The target is a peptidyl carrier protein from Pseudomonadota.

Target sequence: MLGNKLLAYIAENYLGGECQQFALDTPLLELNIIDSSALFDLVDLLRREAGVTVPLKAVVPTNFKSVQHMLDLVERLQSESRPALAQAAGVA

Starting binder sequence: SAEERELYDTVLSLPDNFLRHSKRAVAEYRRAGKSDAETRAAVERIDRRFESYGEMMREQAGDDPDLRALVDEYVRALAAYRAEMRAEL

Modelled complex:
Amino acid sequence: MLGNKLLAYIAENYLGGECQQFALDTPLLELNIIDSSALFDLVDLLRREAGVTVPLKAVVPTNFKSVQHMLDLVERLQSESRPALAQAAGVA
Amino acid sequence: SAEERELYDTVLSLPDNFLRHSKRAVAEYRRAGKSDAETRAAVERIDRRFESYGEMMREQAGDDPDLRALVDEYVRALAAYRAEMRAEL
Repeated sequence: MLGNKLLAYIAENYLGGECQQFALDTPLLELNIIDSSALFDLVDLLRREAGVTVPLKAVVPTNFKSVQHMLDLVERLQSESRPALAQAAGVA
Repeated sequence: SAEERELYDTVLSLPDNFLRHSKRAVAEYRRAGKSDAETRAAVERIDRRFESYGEMMREQAGDDPDLRALVDEYVRALAAYRAEMRAEL
């Protein structure tokens, strides 16, 4: 799952490999686990692992406060790439 | 606007992060007894990361004049810190 890949990446690159000490809702920026340069590294990861291109205007702390925020961003971007009818009801 | 300010703050904090990460790497390598060449290579890896951020931002800015101006400001600020690191090494 994408969430587990994000947790593992962050644990490995910013916490010395101990992902058990944080969760999807851990406030990564507030706790200084990541900084603004990490946002751009994570954008590259999202492109590779989820196939989404995060627009520059969305590369901001609000979207990267936690892994859950990043998952919500990805869902929003993927939803914008799909027809609204297919999304709304699973019909058609 | 608040959204523009958040984006500006994010992008323009990157040159400070480059300097901070580079100085940390130099201090760590020197404490570990690494050669000058190894220390310069570590800073060069950080430099390439921040160069790639600029390339990504330029590509995504397209022809939006406000975004292009922001990326230009980033490139100028990064260049100043690159010169500072070059003088330290």

All structures and binding outcomes here are predictions from modeled target–binder complexes, not measurements.

In round 1, Glu6→Tyr leaves the binder with weaker predicted binding than the starting design, which serves as the reference. Glu6, in the binder's first helix, packs against target Val60 and Pro61 and hydrogen-bonds to Thr62. Tyrosine gives up that bonding and reaches target Ser36 and Leu39. The binder shifts, and its Leu7 leaves target Lys57 and Val60, suggesting that the ring is too bulky for the original fit.

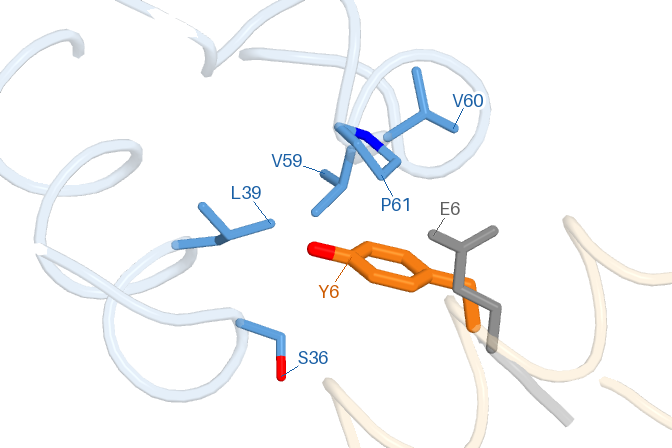
Glu6→Tyr near target Ser36, Leu39, Val60 and Pro61, with the old binder laid onto the new pose (old side chain gray, new orange, target residues blue). These views use one predicted model apiece and draw its polar contacts as dashes; the discussion ignores those that don't recur across predictions.

Round 2 makes the change Leu7→Phe + Met57→Trp, and the predicted verdict is strongly destabilizing for binding. Leu7 in helix 1 rests on target Leu56, Lys57 and Val60, while Met57 in helix 2 meets target Phe40 and Leu56. The variant cannot be placed reliably on the target. Crowding is plausible, but neither replacement can be blamed individually.

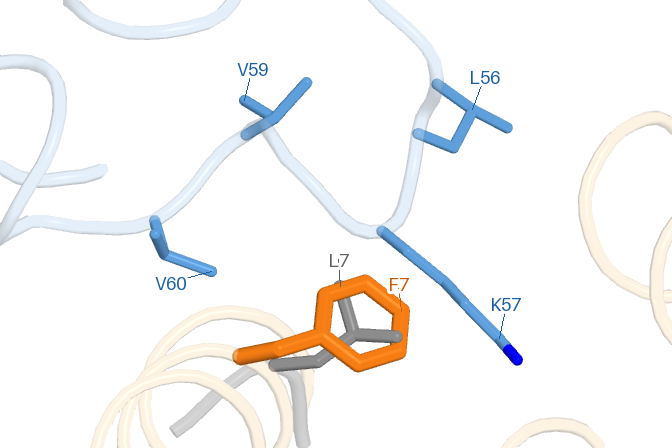
Leu7→Phe beside target Leu56, Lys57 and Val60.

Round 3 evaluates Gln60→Ala, and the result is predicted to bind about as tightly as the reference. The glutamine, in helix 2, hydrogen-bonds to the backbone of target Val54 and Leu56, whereas alanine only grazes Leu56. These bonds apparently add little, perhaps because water can satisfy the same groups. Gln60 stays.

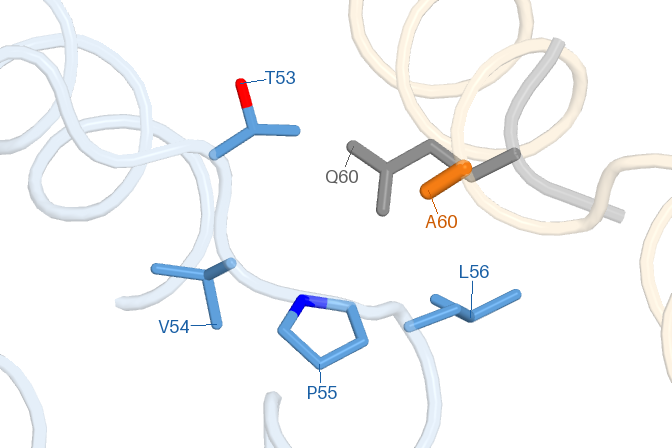
Gln60→Ala near target Val54, Pro55 and Leu56.

In round 4, Phe50→Met yields a weaker predicted binder. The helix 2 phenylalanine lies against target Ser37, but methionine finds no lasting contact. Binder Leu14 also loses Ser37, although Phe18 and His21 now reach it. A rigid ring may support this patch better than a flexible chain.

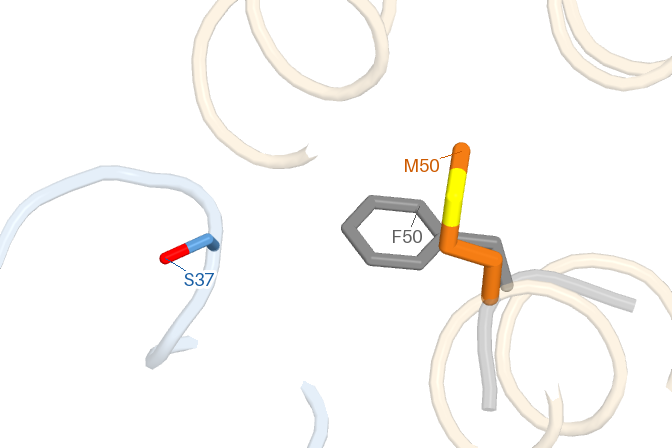
Phe50→Met beside target Ser37.

For Tyr53→Lys, in round 5, the modeled effect on binding is destabilizing. From helix 2, tyrosine packs on target Ser37, Phe40 and Asp41, and hydrogen-bonds to Asp41 and the Ser37 backbone. Lysine forms a salt bridge with Asp41 but loses the packing there and the backbone bond. Complementary charge seems a poor substitute for a ring that both packs and bonds.

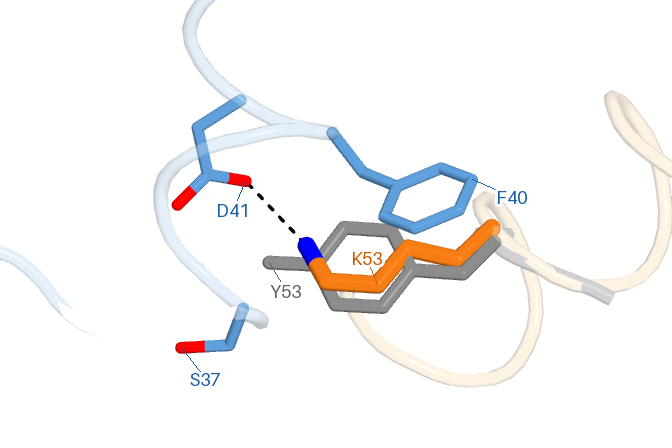
Tyr53→Lys with target Ser37, Phe40 and Asp41.

Round 6 tests Asn17→Ile, giving a binder predicted to be tighter than the reference. The helix 1 asparagine hydrogen-bonds to target Ser36, while isoleucine packs against both Asp35 and Ser36. Close packing appears to be worth more here, even though binder Ser13 loses its bond to Ser36 and Arg20 its salt bridge to Asp35. This variant becomes the reference.

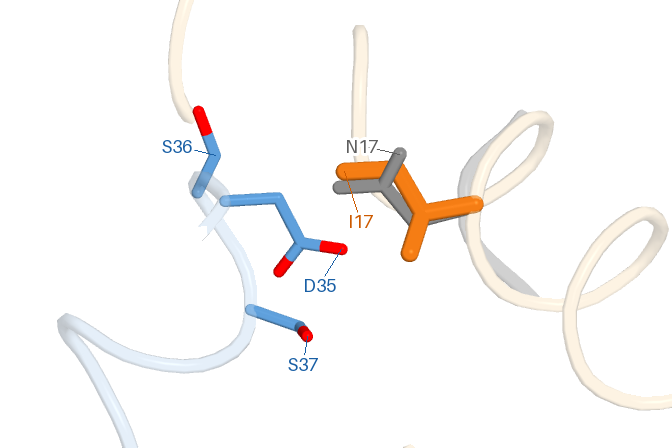
Asn17→Ile next to target Asp35, Ser36 and Ser37.

In round 7, Ile17→Phe + Gln60→Ala leaves predicted binding much weaker. Phenylalanine keeps target Asp35 but trades Ser36 for Ser37, and alanine retains only packing on target Leu56. Binder Leu14 loses Ser36, and His21 its hydrogen bond to Asp35. Since Gln60→Ala was tolerated earlier, suspicion falls on the bulky ring, though it is not tested alone.

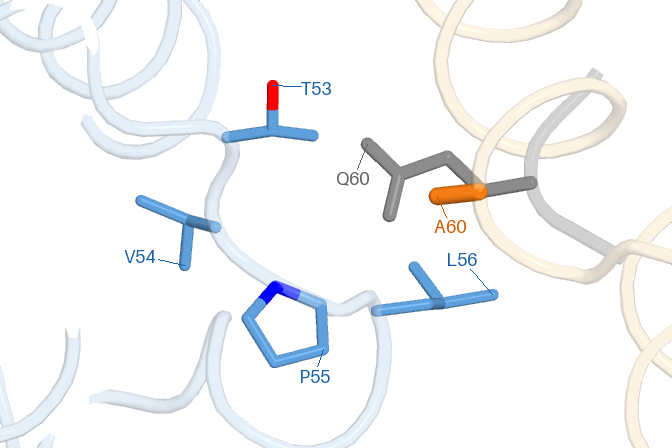
Gln60→Ala near target Val54, Pro55 and Leu56.

The change in round 8 is Ala79→Glu, computed to be strongly destabilizing for binding. This helix 3 position has no steady contact with the target in either form, yet binder Leu7 loses target Val60 and Phe50 loses Ser37. Direct contacts do not explain the result; the larger, charged side chain may disturb the binder's own helices.

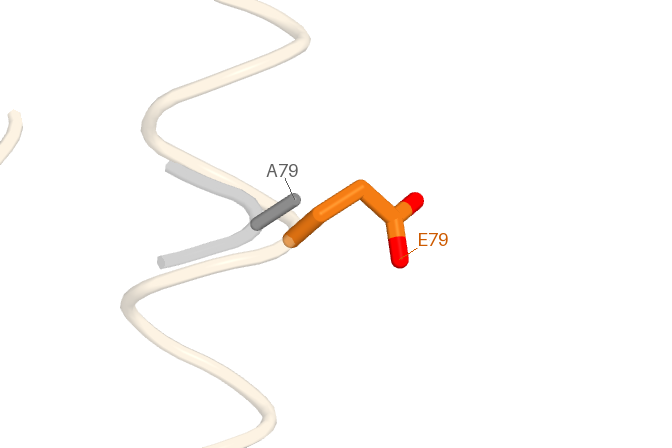
Ala79→Glu, with no target residue close enough to draw.

Round 9 examines Glu3→Gln + Met56→Phe, and the result is expected to bind more tightly than the reference. Position 3, in helix 1, stays clear of the target. In helix 2, Met56 packs on target Phe40, and phenylalanine extends this to Val43, while binder Gln60 lets go of target Val54 and Pro55. Wider hydrophobic coverage is the likely benefit, although the replacements are not separated. Both enter the reference.

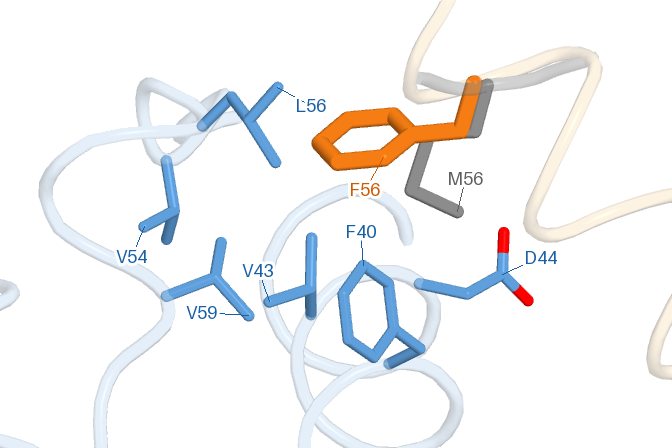
Met56→Phe among target Phe40, Val43 and Leu56.

In round 10, Phe56→Asn makes for a weaker predicted binder. The packing on target Phe40 and Val43 disappears, and asparagine makes no stable contact in return. A short polar amide is poorly suited to covering these hydrocarbon side chains, which supports a real role for the ring.

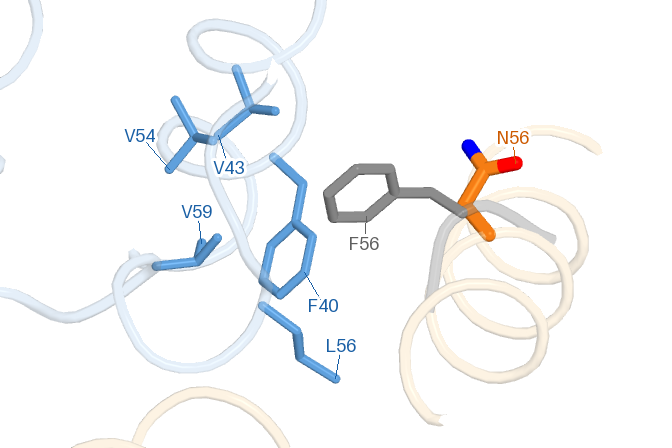
Phe56→Asn opposite target Phe40 and Val43.

Round 11 brings Leu14→Val, with a predicted verdict of roughly neutral for binding. Both side chains pack from helix 1 onto target Ser36, Ser37 and Phe40. Binder Ser13 regains its bond to Ser36 and Ile17 reaches Ser37, while Tyr53 loses its bond to the Ser37 backbone. The smaller aliphatic residue seems sufficient, but Leu14 is retained.

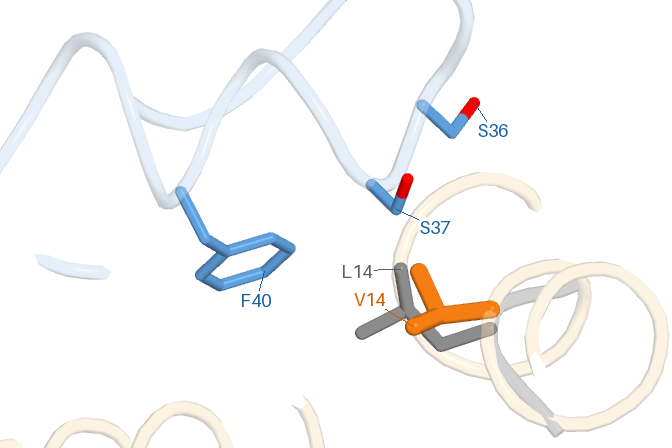
Leu14→Val against target Ser36, Ser37 and Phe40.

Under evaluation in round 12 is Glu6→Thr, modeled as binding about as tightly as the reference. Threonine preserves the packing on target Val60 and Pro61 without bonding to Thr62. That bonding therefore looks dispensable, and the trouble with tyrosine more probably came from its size. Glu6 remains.

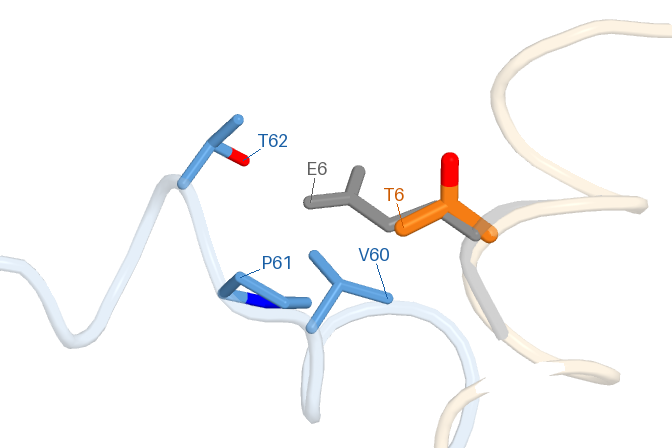
Glu6→Thr beside target Val60, Pro61 and Thr62.

In round 13, Tyr53→Leu + Asp64→Asn leaves a far weaker predicted binder. Leucine holds only target Phe40, abandoning Ser37 and Asp41. In the loop after helix 2, neutral asparagine cannot keep the salt bridge from Asp64 to target Lys57 and scarcely reaches it. Binder Phe56 also loses target Val43. Either replacement, or both, could be responsible.

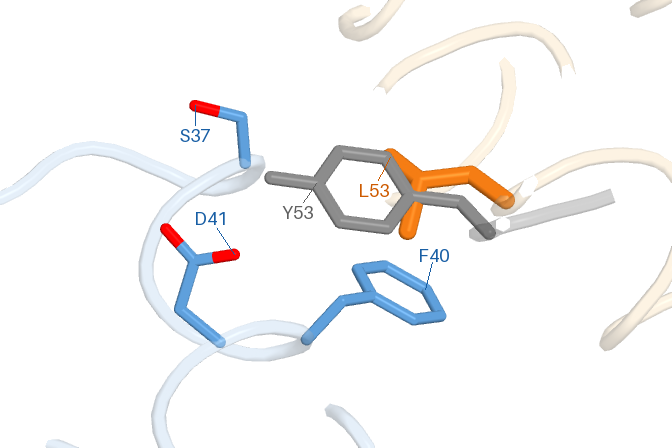
Tyr53→Leu with target Ser37, Phe40 and Asp41.

For Tyr53→Trp + Phe56→Ile, in round 14, the computed effect on binding is strongly destabilizing. Tryptophan packs on target Leu39 and Phe40 but makes none of tyrosine's hydrogen bonds, and isoleucine keeps Phe40 without Val43. Binder Leu14 and Phe50 lose contacts too, and new ones from Thr10, Phe18 and Arg49 do not appear to compensate. Hydrophobicity alone seems insufficient, with the wrong shapes to span this patch.

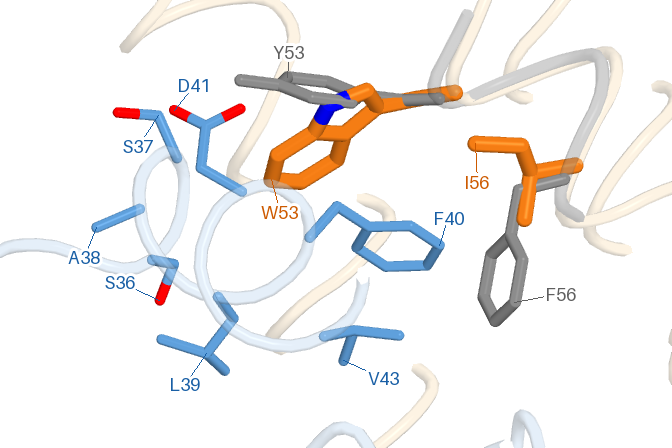
Tyr53→Trp + Phe56→Ile around target Ser37, Leu39, Phe40, Asp41 and Val43.

Round 15 considers Ile17→His, and the result is predicted to bind more loosely than the reference. Histidine still packs on target Asp35 but exchanges packing on Ser36 for a hydrogen bond. Binder Leu14 loses Ser36, and Tyr53 loses Ser37. As with phenylalanine, a ring here seems to unsettle neighboring contacts.

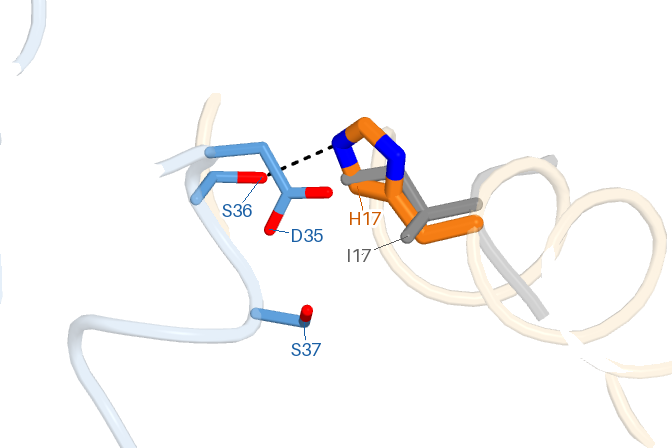
Ile17→His next to target Asp35, Ser36 and Ser37.

In round 16, Arg20→Lys + Phe56→Leu leaves predicted binding weaker. Arg20 in helix 1, which again forms a salt bridge with target Asp35 in the current reference, gives way to a lysine with no persistent contact. Leucine only brushes target Phe40 and Val43. Both replacements preserve chemical character but shorten reach, and their effects cannot be separated.

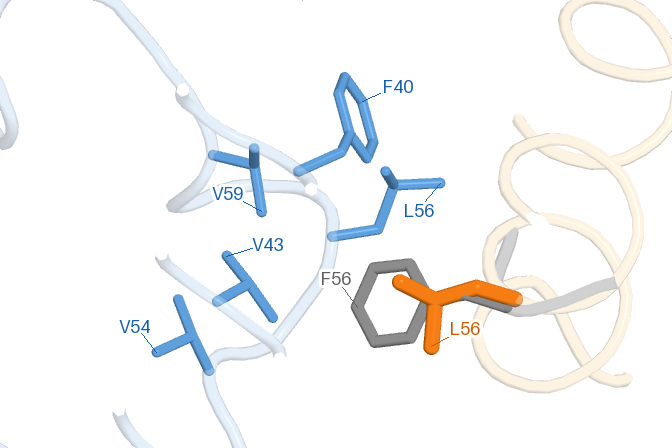
Phe56→Leu opposite target Phe40 and Val43.

Round 17 introduces Phe56→Leu + Gln60→Asn, and the predicted verdict is strongly destabilizing for binding. Here leucine does pack on target Phe40 and Val43. Position 60 still packs and bonds with target Leu56 and adds a bond to the Val54 backbone. However, binder Ile17 loses target Asp35 and Ser36, and Phe50 loses Ser37. The local contacts do not explain the decline, which may arise from these distant losses.

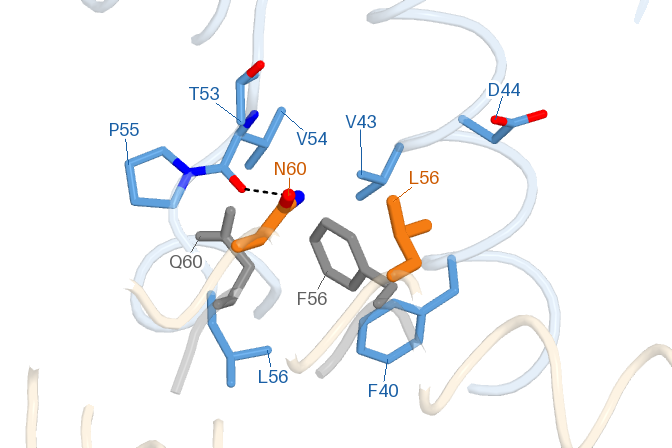
Phe56→Leu + Gln60→Asn near target Phe40, Val43, Val54 and Leu56.

The best design is the reference from round 9, carrying Glu3→Gln + Asn17→Ile + Met56→Phe. It is predicted to bind far better than the starting design, and its interface is modeled with confidence.

Final binder sequence: SAQERELYDTVLSLPDIFLRHSKRAVAEYRRAGKSDAETRAAVERIDRRFESYGEFMREQAGDDPDLRALVDEYVRALAAYRAEMRAEL

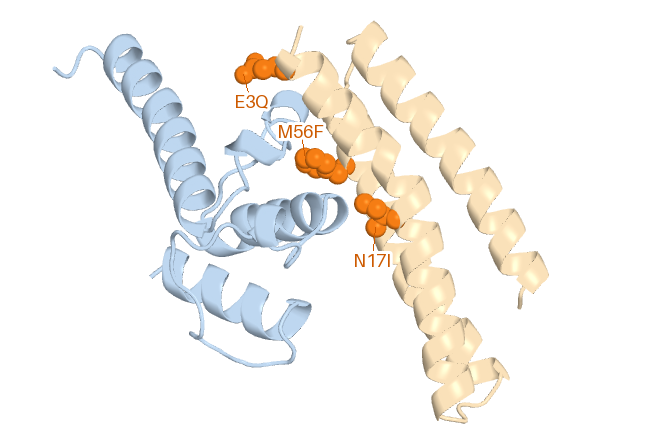
The whole final complex, with the target pale blue, the binder pale orange and the side chains that differ from the start as orange spheres.

The predictions favor a binder that closely covers the target's surface from Asp35 to Val43. Binder position 17 does best with branched, nonpolar isoleucine against Asp35 and Ser36, and position 14 accepts leucine or valine. Aromatic residues are preferred along helix 2: Phe50 on target Ser37, Phe56 across Phe40 and Val43, and Tyr53, which combines packing with hydrogen bonds to Ser37 and Asp41.

Binder Leu7 and Met57 cover the area around target Leu56, and salt bridges join binder Arg20, Arg49 and Asp64 to target Asp35, Asp41 and Lys57, respectively, though none of these residues is tested alone. The hydrogen bonds from binder positions 6 and 60 appear optional. The models argue against rings at positions 6 and 17, enlarging 7 and 57 together, giving up tyrosine at 53 or phenylalanine at 50 or 56, and placing glutamate at 79, even though that position lies outside the interface.